# Shaping a minibinder for a Herpetosiphon polyketide cyclase/dehydrase

How can a small helical protein grip a greasy, uneven surface? This site on a polyketide cyclase/dehydrase from Herpetosiphon presents aromatic and aliphatic side chains from loops, strands and a helix, with charged groups alongside. A binder must shield the nonpolar parts from water without colliding with them, and find partners for any polar groups it buries.

Every structure and binding outcome here is computed, and none has been checked by experiment.

Target sequence: MPNPLCISANELVCTDQSTTFEYVCHFENNREWWLPVTHTQHLSGEGVGAIYEEHAKVAGIPMKMQLKVYHYNPPQQIKFTITSALMLSDMDYRFLVESAGTRIIISTAINFKWFLRPFAPLMRSALIKEASQHLGVLKSVLAQKFSQASNK

Starting binder, 66 residues: EEEEEEFENMTKEEKIEYVRNRLEELLDVYKELKEEEGDENEELVELIRIALFVLVYYAIKFIEEL

Backbone model:
């Protein structure tokens, strides 16, 4: 494997670890917080070996991806690959208990097709910003969906 | 790693020139492959075409943030 492009981002969300894990790892929810995603469909399997087909629109161009889970340790961690025509990504989602909720840490290692590799410096900056932006959306979505349930 | 450090140390104008040169190189590769006969290049040509659109999108966003 050539040198992958590695980025990481994290965010504190208000929901507990199990709730956060269940929402985030139900990848059909990706369209709600991962903004380019238009829909994600479960194809087969549960836990390790689960496969999803994901559709996104980037720069106005529809893109299809396959997600395959290879590590499943609820409620603490899930690891999966994303495969598309342009890249292979290794995703690592970790969920840490904190006093105010859950810290989600997303780490990714991306191997682009050879003709994209010279652009890695350009894409690193953009991808870090996008990851942080999407985690911000996740924070808001979880607060909206679950804060009403915890109020008394 | 060394390439990323070199890029980060570039001036705004140097970063723009770097990105422009890389796009021109990829466009040249696209043109050469598209002119070749045979079906074996069709998939690669289409992938590079898609990549060029995506890269222009990210280049514009990058320049807006400089």
């Amino acid at each position: 494997m050539p040198n992958p492009l590695c980025i990481s981002a994290n965010e504190l969300v208000c929901t507990d670890q199990s709730t956060t894990f269940e929402y985030v790892c139900h990848f059909e929810n990706n369209r709600e917080w991962w903004l380019p995603v238009t829909h994600t469909q479960h194809l087969s399997g549960e836990g390790v070996g689960a496969i999803y087909e994901e559709h996104a629109k980037v720069a106005g161009i529809p893109m299809k991806m396959q997600l395959k889970v290879y590590h499943y340790n609820p409620p603490q961690q899930i690891k999966f690959t994303i495969t598309s025509a342009l890249m292979l990504s290794d995703m690592d989602y970790r969920f840490l208990v904190e006093s105010a909720g859950t810290r989600i840490i997303i780490s990714t290692a991306i191997n682009f097709k050879w003709f994209l590799r010279p652009f890695a410096p350009l894409m690193r900056s953009a991808l870090i910003k996008e990851a942080s932006q999407h985690l911000g959306v996740l924070k808001s979505v979880l607060a909206q969906k679950f804060s009403q349930a915890s109020n008394k | 790693e060394e390439e990323e450090e070199e890029f980060e140390n570039m001036t705004k104008e140097e970063k723009i020139e770097y990105v422009r040169n890389r796009l021109e190189e990829l466009l040249d590769v696209y043109k050469e492959l598209k002119e070749e006969e045979g079906d074996e290049n069709e998939e690669l040509v289409e992938l590079i075409r898609i990549a060029l659109f995506v890269l222009v999108y990210y280049a514009i966003k990058f320049i807006e943030e400089l």

The binder approaches with three helices. Each variant mutates the parent sequence, meaning the best design so far, and is compared with it. All mutations are in the binder.

## Variant 1: E65Y

Glu65, near the end of the binder's third helix, forms a salt bridge with target Lys129. How should E65Y rank against the parent sequence?

Result: Below it in predicted binding.

Tyr65 finds no lasting contact with the target. The likely cost is the lost charge pair, which a neutral ring cannot reproduce.

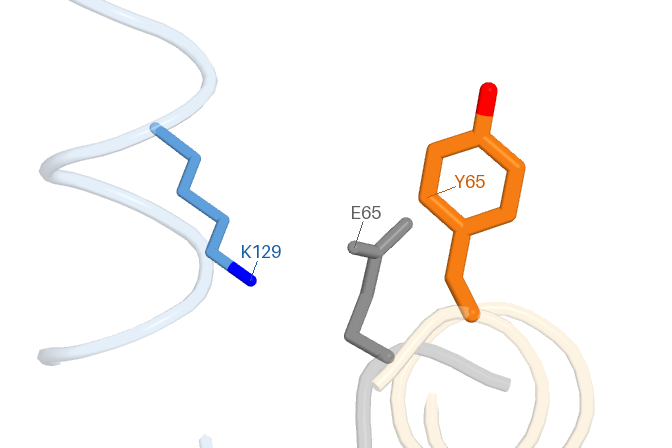
E65Y beside target Lys129, with the old side chain gray, the new one orange and target residues blue. Each close-up shows one of several predicted models, with close polar atoms joined by dashes; only those that persist from model to model count as bonds in the text.

## Variant 2: R22A and L47K

Binder Arg22, in the second helix, rests on target Phe119, while Leu47, in the third, lies against target Ala85 and Phe115. Does this pair of mutations strengthen the hold?

Result: No, predicted binding gets much weaker.

The binder has no reliably modelled position on the target. Shortening Arg22 removes packing, and lysine brings a positive charge to a largely nonpolar patch. Either could contribute.

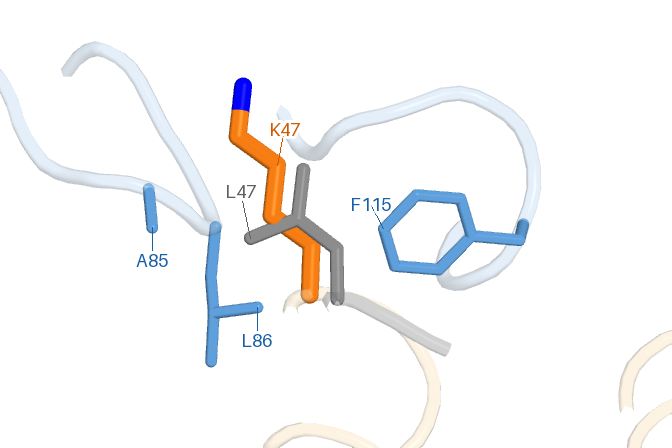
L47K with target Ala85, Leu86 and Phe115.

## Variant 3: Y58F and A59R

In the third helix, binder Tyr58 contacts target Ala126 and Glu130 and hydrogen-bonds to the latter. Binder Ala59 only grazes target Leu122. How would you characterise the outcome of Y58F with A59R?

Result: Severely impaired binding is predicted.

No dependable complex emerges. Phenylalanine lacks the hydroxyl for the hydrogen bond, and arginine may crowd the interface, but their effects cannot be separated.

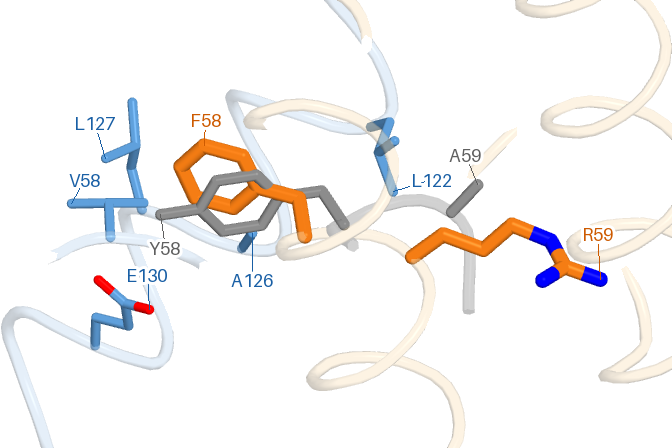
Y58F and A59R with target Val58, Leu122, Ala126, Leu127 and Glu130.

## Variant 4: L55A

Leu55, midway along the binder's third helix, presses against target Leu116 and Phe119. What's the verdict on L55A?

Result: Favourable, with improved predicted binding.

Ala55 keeps only the Phe119 contact, and binder Leu44 loses its packing on target Phe115. However, binder Phe7 now reaches target Leu122, and binder Tyr58 reaches target Leu127. The smaller side chain probably lets the surrounding surfaces settle together. L55A joins the parent sequence.

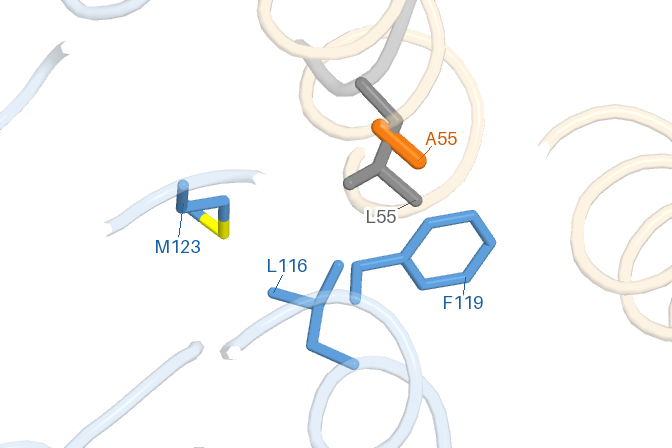
L55A with target Leu116, Phe119 and Met123.

## Variant 5: F7E and V54A

Phe7, in the binder's first helix, covers target Pro121 and Leu122. Val54, in the third, meets target Leu86. Is binding worse or better with F7E and V54A?

Result: Far worse, by prediction.

The binder's placement becomes uncertain. One mutation puts a carboxylate against nonpolar residues and the other trims a hydrophobic contact, so both are plausible causes.

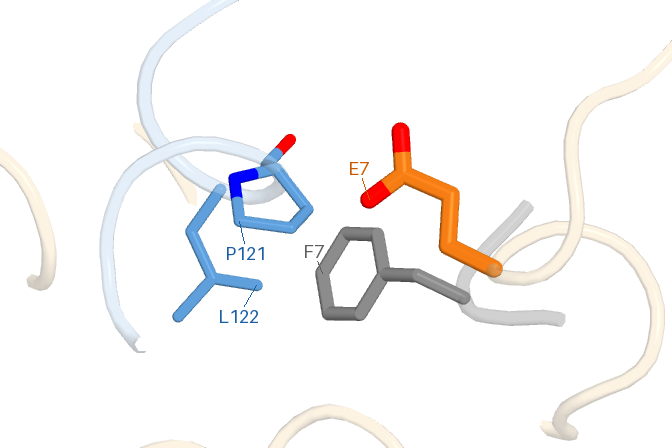
F7E with target Pro121 and Leu122.

## Variant 6: E1A and L44I

Glu1, at the binder's tip, brushes target Asn3, and third-helix Leu44 now only skims target Phe115. Where should E1A with L44I rank?

Result: About level with the parent sequence in predicted binding.

Both replacements touch the same partners just as lightly, which probably explains the lack of effect. Neither is kept.

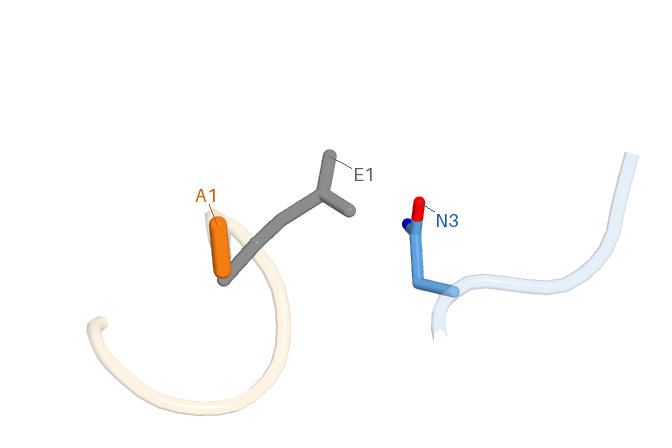
E1A beside target Asn3.

## Variant 7: R22Q

Binder Arg22 now lies across target Pro118 and Phe119. Does R22Q tighten the grip?

Result: No, predicted binding stays roughly where it was.

Gln22 keeps both contacts. This suggests that the position works through the side chain's carbon stem and does not need a positive charge. The parent sequence retains arginine.

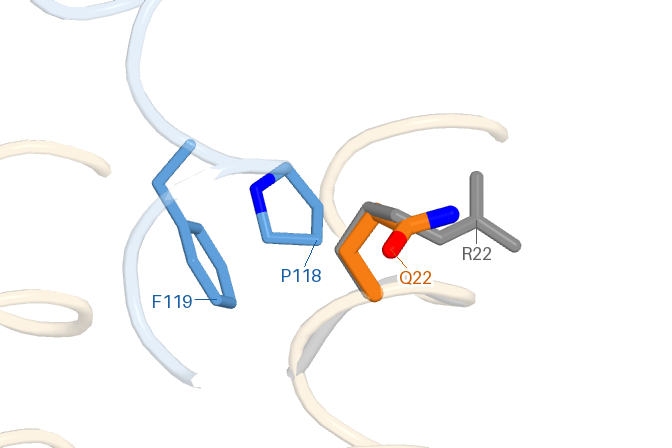
R22Q with target Pro118 and Phe119.

## Variant 8: A51Y and F53W

In the binder's third helix, Ala51 sits against target Phe115 and Leu116, and Phe53 against target Ile61. What is the binding outcome of A51Y with F53W?

Result: Predicted binding is heavily impaired.

The variant has no trustworthy bound arrangement. Both mutations add bulk, and a tyrosine may not fit where alanine already touches the target, though neither change is tested alone.

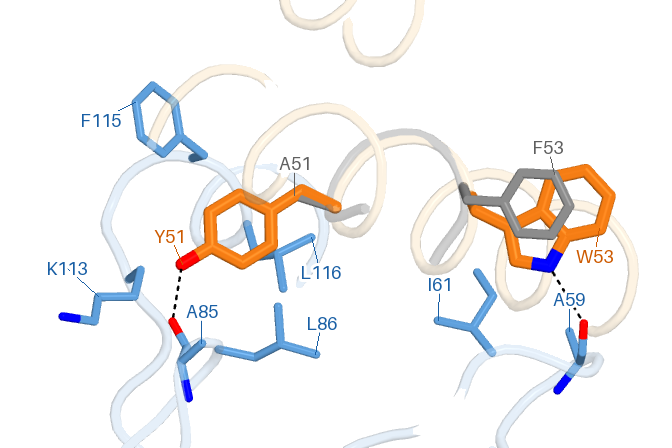
A51Y and F53W with target Ala59, Ile61, Ala85, Leu86, Lys113, Phe115 and Leu116.

## Variant 9: R22A and L23Y

Binder Arg22 contacts target Pro118 and Phe119, and its neighbour Leu23 also leans on Phe119. What's the verdict on R22A with L23Y?

Result: Unfavourable, with weaker predicted binding.

Both new residues touch Phe119, and binder Leu44 regains target Phe115, but Ala22 falls short of Pro118. That gap or the larger Tyr23 could be responsible. Since R22A still allows a bound arrangement here, suspicion in variant 2 shifts toward L47K.

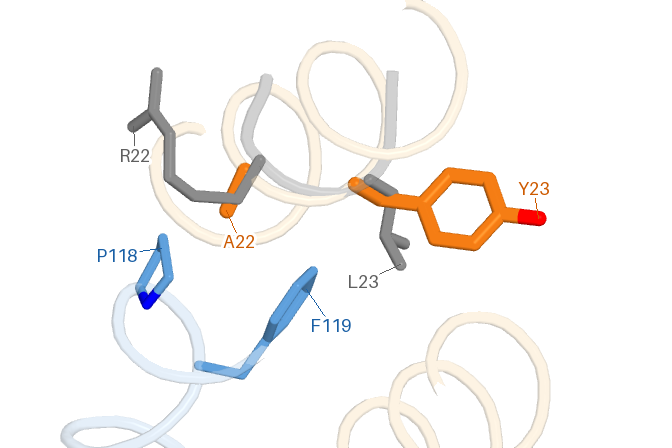
R22A and L23Y with target Pro118 and Phe119.

## Variant 10: E1D and L47A

Binder Glu1 makes glancing contact with target Asn3, while Leu47 lies against target Ala85, Leu86 and Phe115. Is binding worse or better with E1D and L47A?

Result: Better, as modelled.

Asp1 remains marginal, and Ala47 keeps only Phe115. Binder Leu44 now packs on Phe115 too, while binder Ala51 loses target Leu116. Removing an awkwardly fitting leucine may help, but the pair is not separated. Both mutations enter the parent sequence.

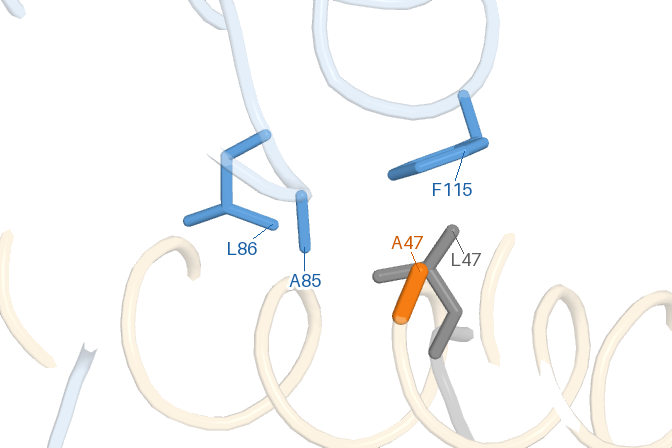
L47A with target Ala85, Leu86 and Phe115.

## Variant 11: F7Y

Binder Phe7 rests on target Pro121 and Leu122. How should F7Y rank against the parent sequence?

Result: Below it in computed binding.

Tyr7 keeps both contacts, and binder Ile48 gains one with target Trp114, so the contacts do not explain the decline. Perhaps the added hydroxyl is poorly accommodated in these nonpolar surroundings.

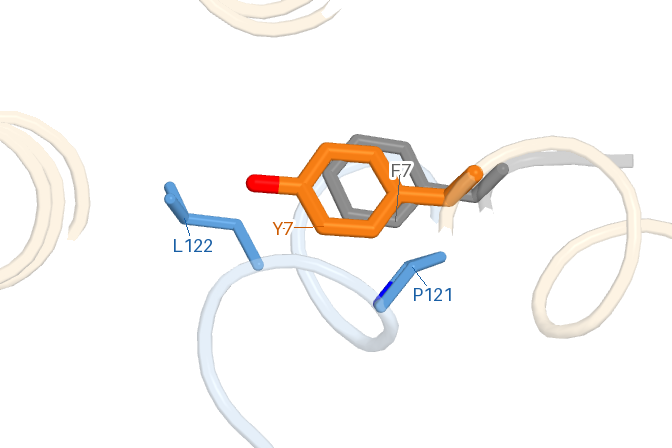
F7Y with target Pro121 and Leu122.

## Variant 12: A55L

Binder Ala55 touches target Phe119. Does A55L, restoring the original residue in the current parent sequence, strengthen binding?

Result: No, binding is predicted to weaken.

Leu55 and binder Ala51 regain target Leu116, and binder Leu44 reaches target Trp114. Meanwhile, binder Leu26 loses target Phe115 and binder Val54 loses target Leu86. As in variant 4, leucine appears to gain local contact at the expense of the wider fit.

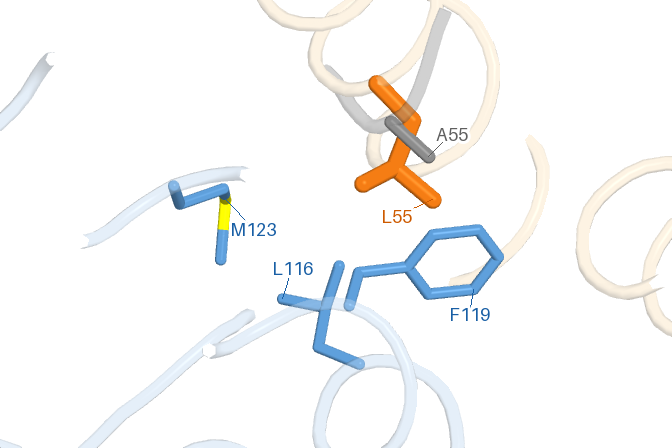
A55L with target Leu116, Phe119 and Met123.

## Variant 13: A47E

Binder Ala47 sits against target Phe115. How would you describe the outcome of A47E?

Result: Essentially unchanged predicted binding.

Glu47 keeps that contact and adds a salt bridge to target Lys113. The attraction may only repay the cost of drawing charges out of water. Lys113 also offers a possible reason for lysine to be unwelcome at this position. Alanine stays.

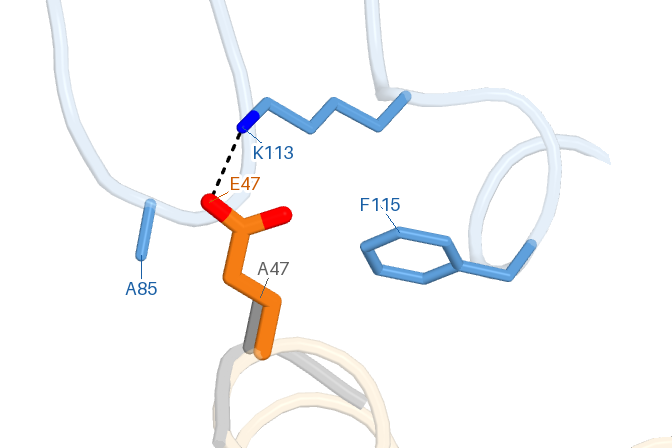
A47E with target Ala85, Lys113 and Phe115.

## Variant 14: A47E and I50M

Binder Ala47 touches target Phe115, and Ile50, one helical turn along, contacts target Ile61 and Leu86. What's the verdict on A47E with I50M?

Result: Neutral, with predicted binding about the same.

Glu47 again pairs with target Lys113. Met50 keeps the isoleucine's partners and adds target Met63 and Ala85, while binder Ala51 and Val54 pick up target Leu116. These extra contacts bring no clear advantage, and neither mutation is retained.

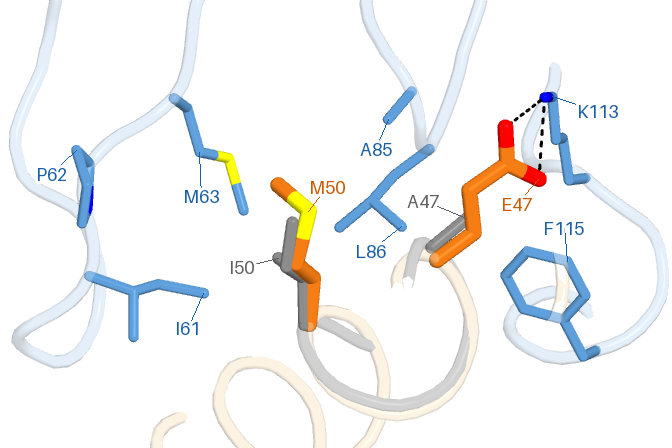
I50M and A47E with target Ile61, Pro62, Met63, Ala85, Leu86, Lys113 and Phe115.

## Variant 15: E4V and F7Y

In the binder's first helix, Glu4 forms a salt bridge with target Arg124, and Phe7 covers target Pro121 and Leu122. Is binding worse or better with E4V and F7Y?

Result: Worse, according to the prediction.

Val4 trades the salt bridge for packing against Pro121 and Arg124, and Tyr7 keeps the ring's contacts. F7Y is already unfavourable alone, so valine fails to rescue it, but its own effect is unknown.

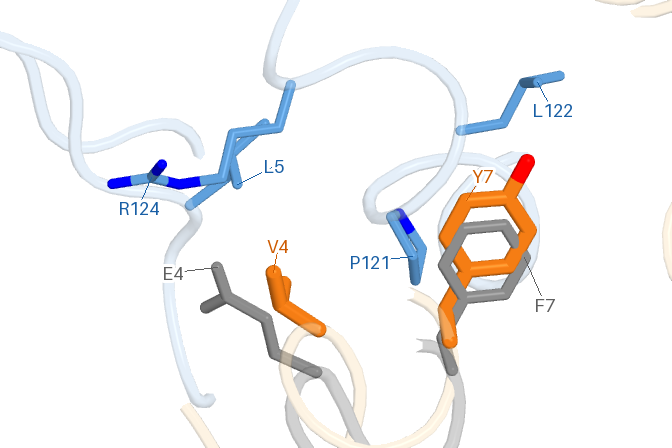
E4V and F7Y with target Leu5, Pro121, Leu122 and Arg124.

## Variant 16: I50M

Binder Ile50 lies against target Ile61 and Leu86. Where should I50M rank on its own?

Result: Roughly level with the parent sequence in modelled binding.

Met50 again extends to target Met63 and Ala85, and binder Ala51 and Val54 gain target Leu116. Immobilising a flexible methionine may offset its greater reach. Isoleucine stays.

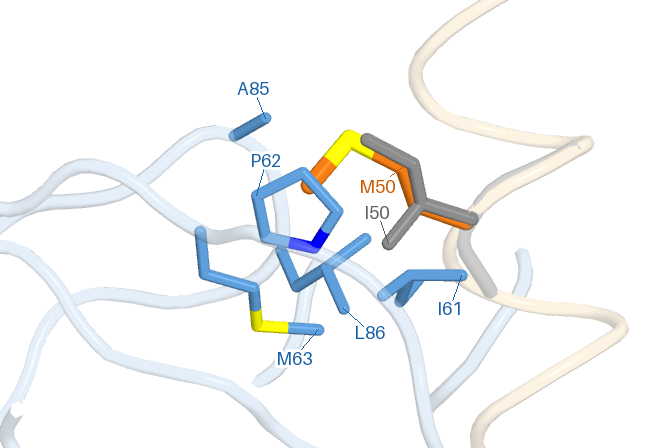
I50M with target Ile61, Pro62, Met63, Ala85 and Leu86.

## Variant 17: E35A and A59S

Glu35, in the binder's second helix, has no persistent target contact, and binder Ala59 just brushes target Leu122. Do E35A and A59S strengthen the hold?

Result: No, predicted binding hardly moves.

Ala35 remains uninvolved, and Ser59 lightly touches target Phe119 and Leu122. Swapping one small residue for another probably disturbs little. The parent sequence is unchanged.

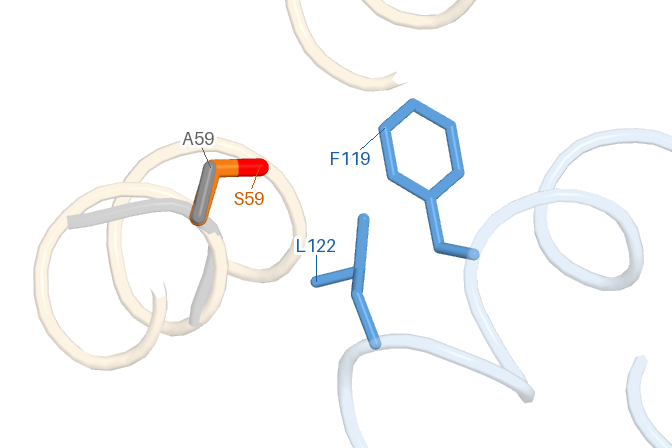
A59S with target Phe119 and Leu122.

## Variant 18: Y58M

Binder Tyr58 now nestles against target Met123, Ala126, Leu127 and Glu130, hydrogen-bonding to Glu130. What is the binding outcome of Y58M?

Result: Greatly impaired predicted binding.

Met58 merely grazes Ala126, although binder Ala51 gains target Leu116. Methionine apparently replaces neither the ring's broad packing nor its hydrogen bond.

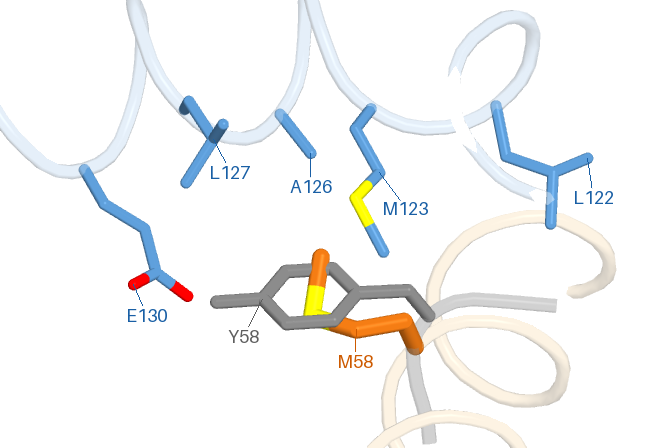
Y58M with target Leu122, Met123, Ala126, Leu127 and Glu130.

## Variant 19: Y58K

Binder Tyr58 sets its ring against the target helix and its hydroxyl against target Glu130. What's the verdict on Y58K?

Result: Strongly unfavourable, with much weaker predicted binding.

Lys58 forms a salt bridge with Glu130 but gives up the ring's packing. Binder Val54 loses target Leu86, and binder Phe62 loses target Leu122. New contacts from binder Tyr18, Val29 and Ala51, to target Leu122, Trp114 and Leu116 respectively, do not compensate. Pairing with Glu130 seems insufficient without the ring.

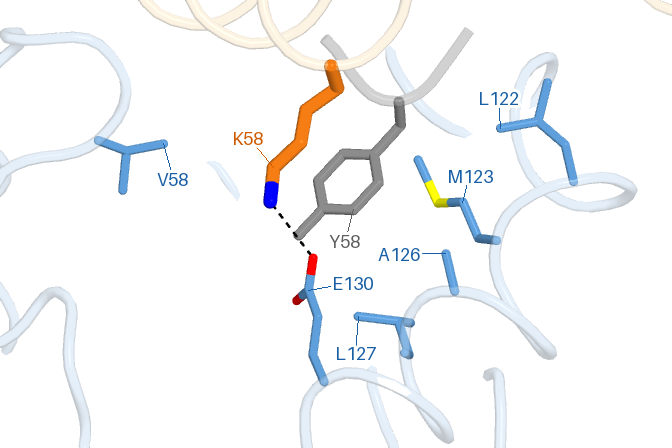
Y58K with target Val58, Leu122, Met123, Ala126, Leu127 and Glu130.

## The overall best design

Variant 10 is the best design, carrying E1D, L47A and L55A. Its interface is modelled with confidence, and its predicted binding is far better than that of the starting binder.

Final sequence: DEEEEEFENMTKEEKIEYVRNRLEELLDVYKELKEEEGDENEELVEAIRIALFVAVYYAIKFIEEL

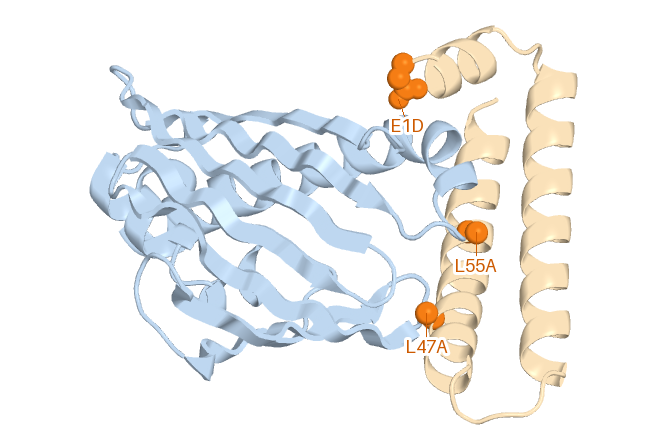
The whole final complex, with the target pale blue, the binder pale orange and side chains that differ from the start as orange spheres.

## What this target wants from a binder

The predictions favor a close nonpolar fit around target Phe115 and Phe119, supplied by binder Leu23, Leu26, Leu44, Ile48 and alanines at 47, 51 and 55. Alanine clearly beats leucine at 55, while its benefit at 47 is seen only alongside E1D. Binder position 22 accepts arginine or glutamine, both long enough to reach target Pro118.

Along the target helix, they favor Tyr58 for its packing and hydrogen bond to target Glu130, Phe7 over target Pro121 and Leu122, and Glu65 opposite target Lys129. Binder Glu4 also pairs with target Arg124, though its value is not isolated. Near target Ile61 and Leu86, binder Ile50, Phe53 and Val54 complete the nonpolar surface, with methionine an equal option at 50.

The predictions argue against replacing binder Tyr58 or Glu65, adding a hydroxyl at 7, or restoring leucine at 55. On the weaker evidence of paired mutations, they also discourage lysine at 47, glutamate at 7, and added bulk at 23, 51, 53 or 59. Here, making room can improve predicted binding where adding contacts does not.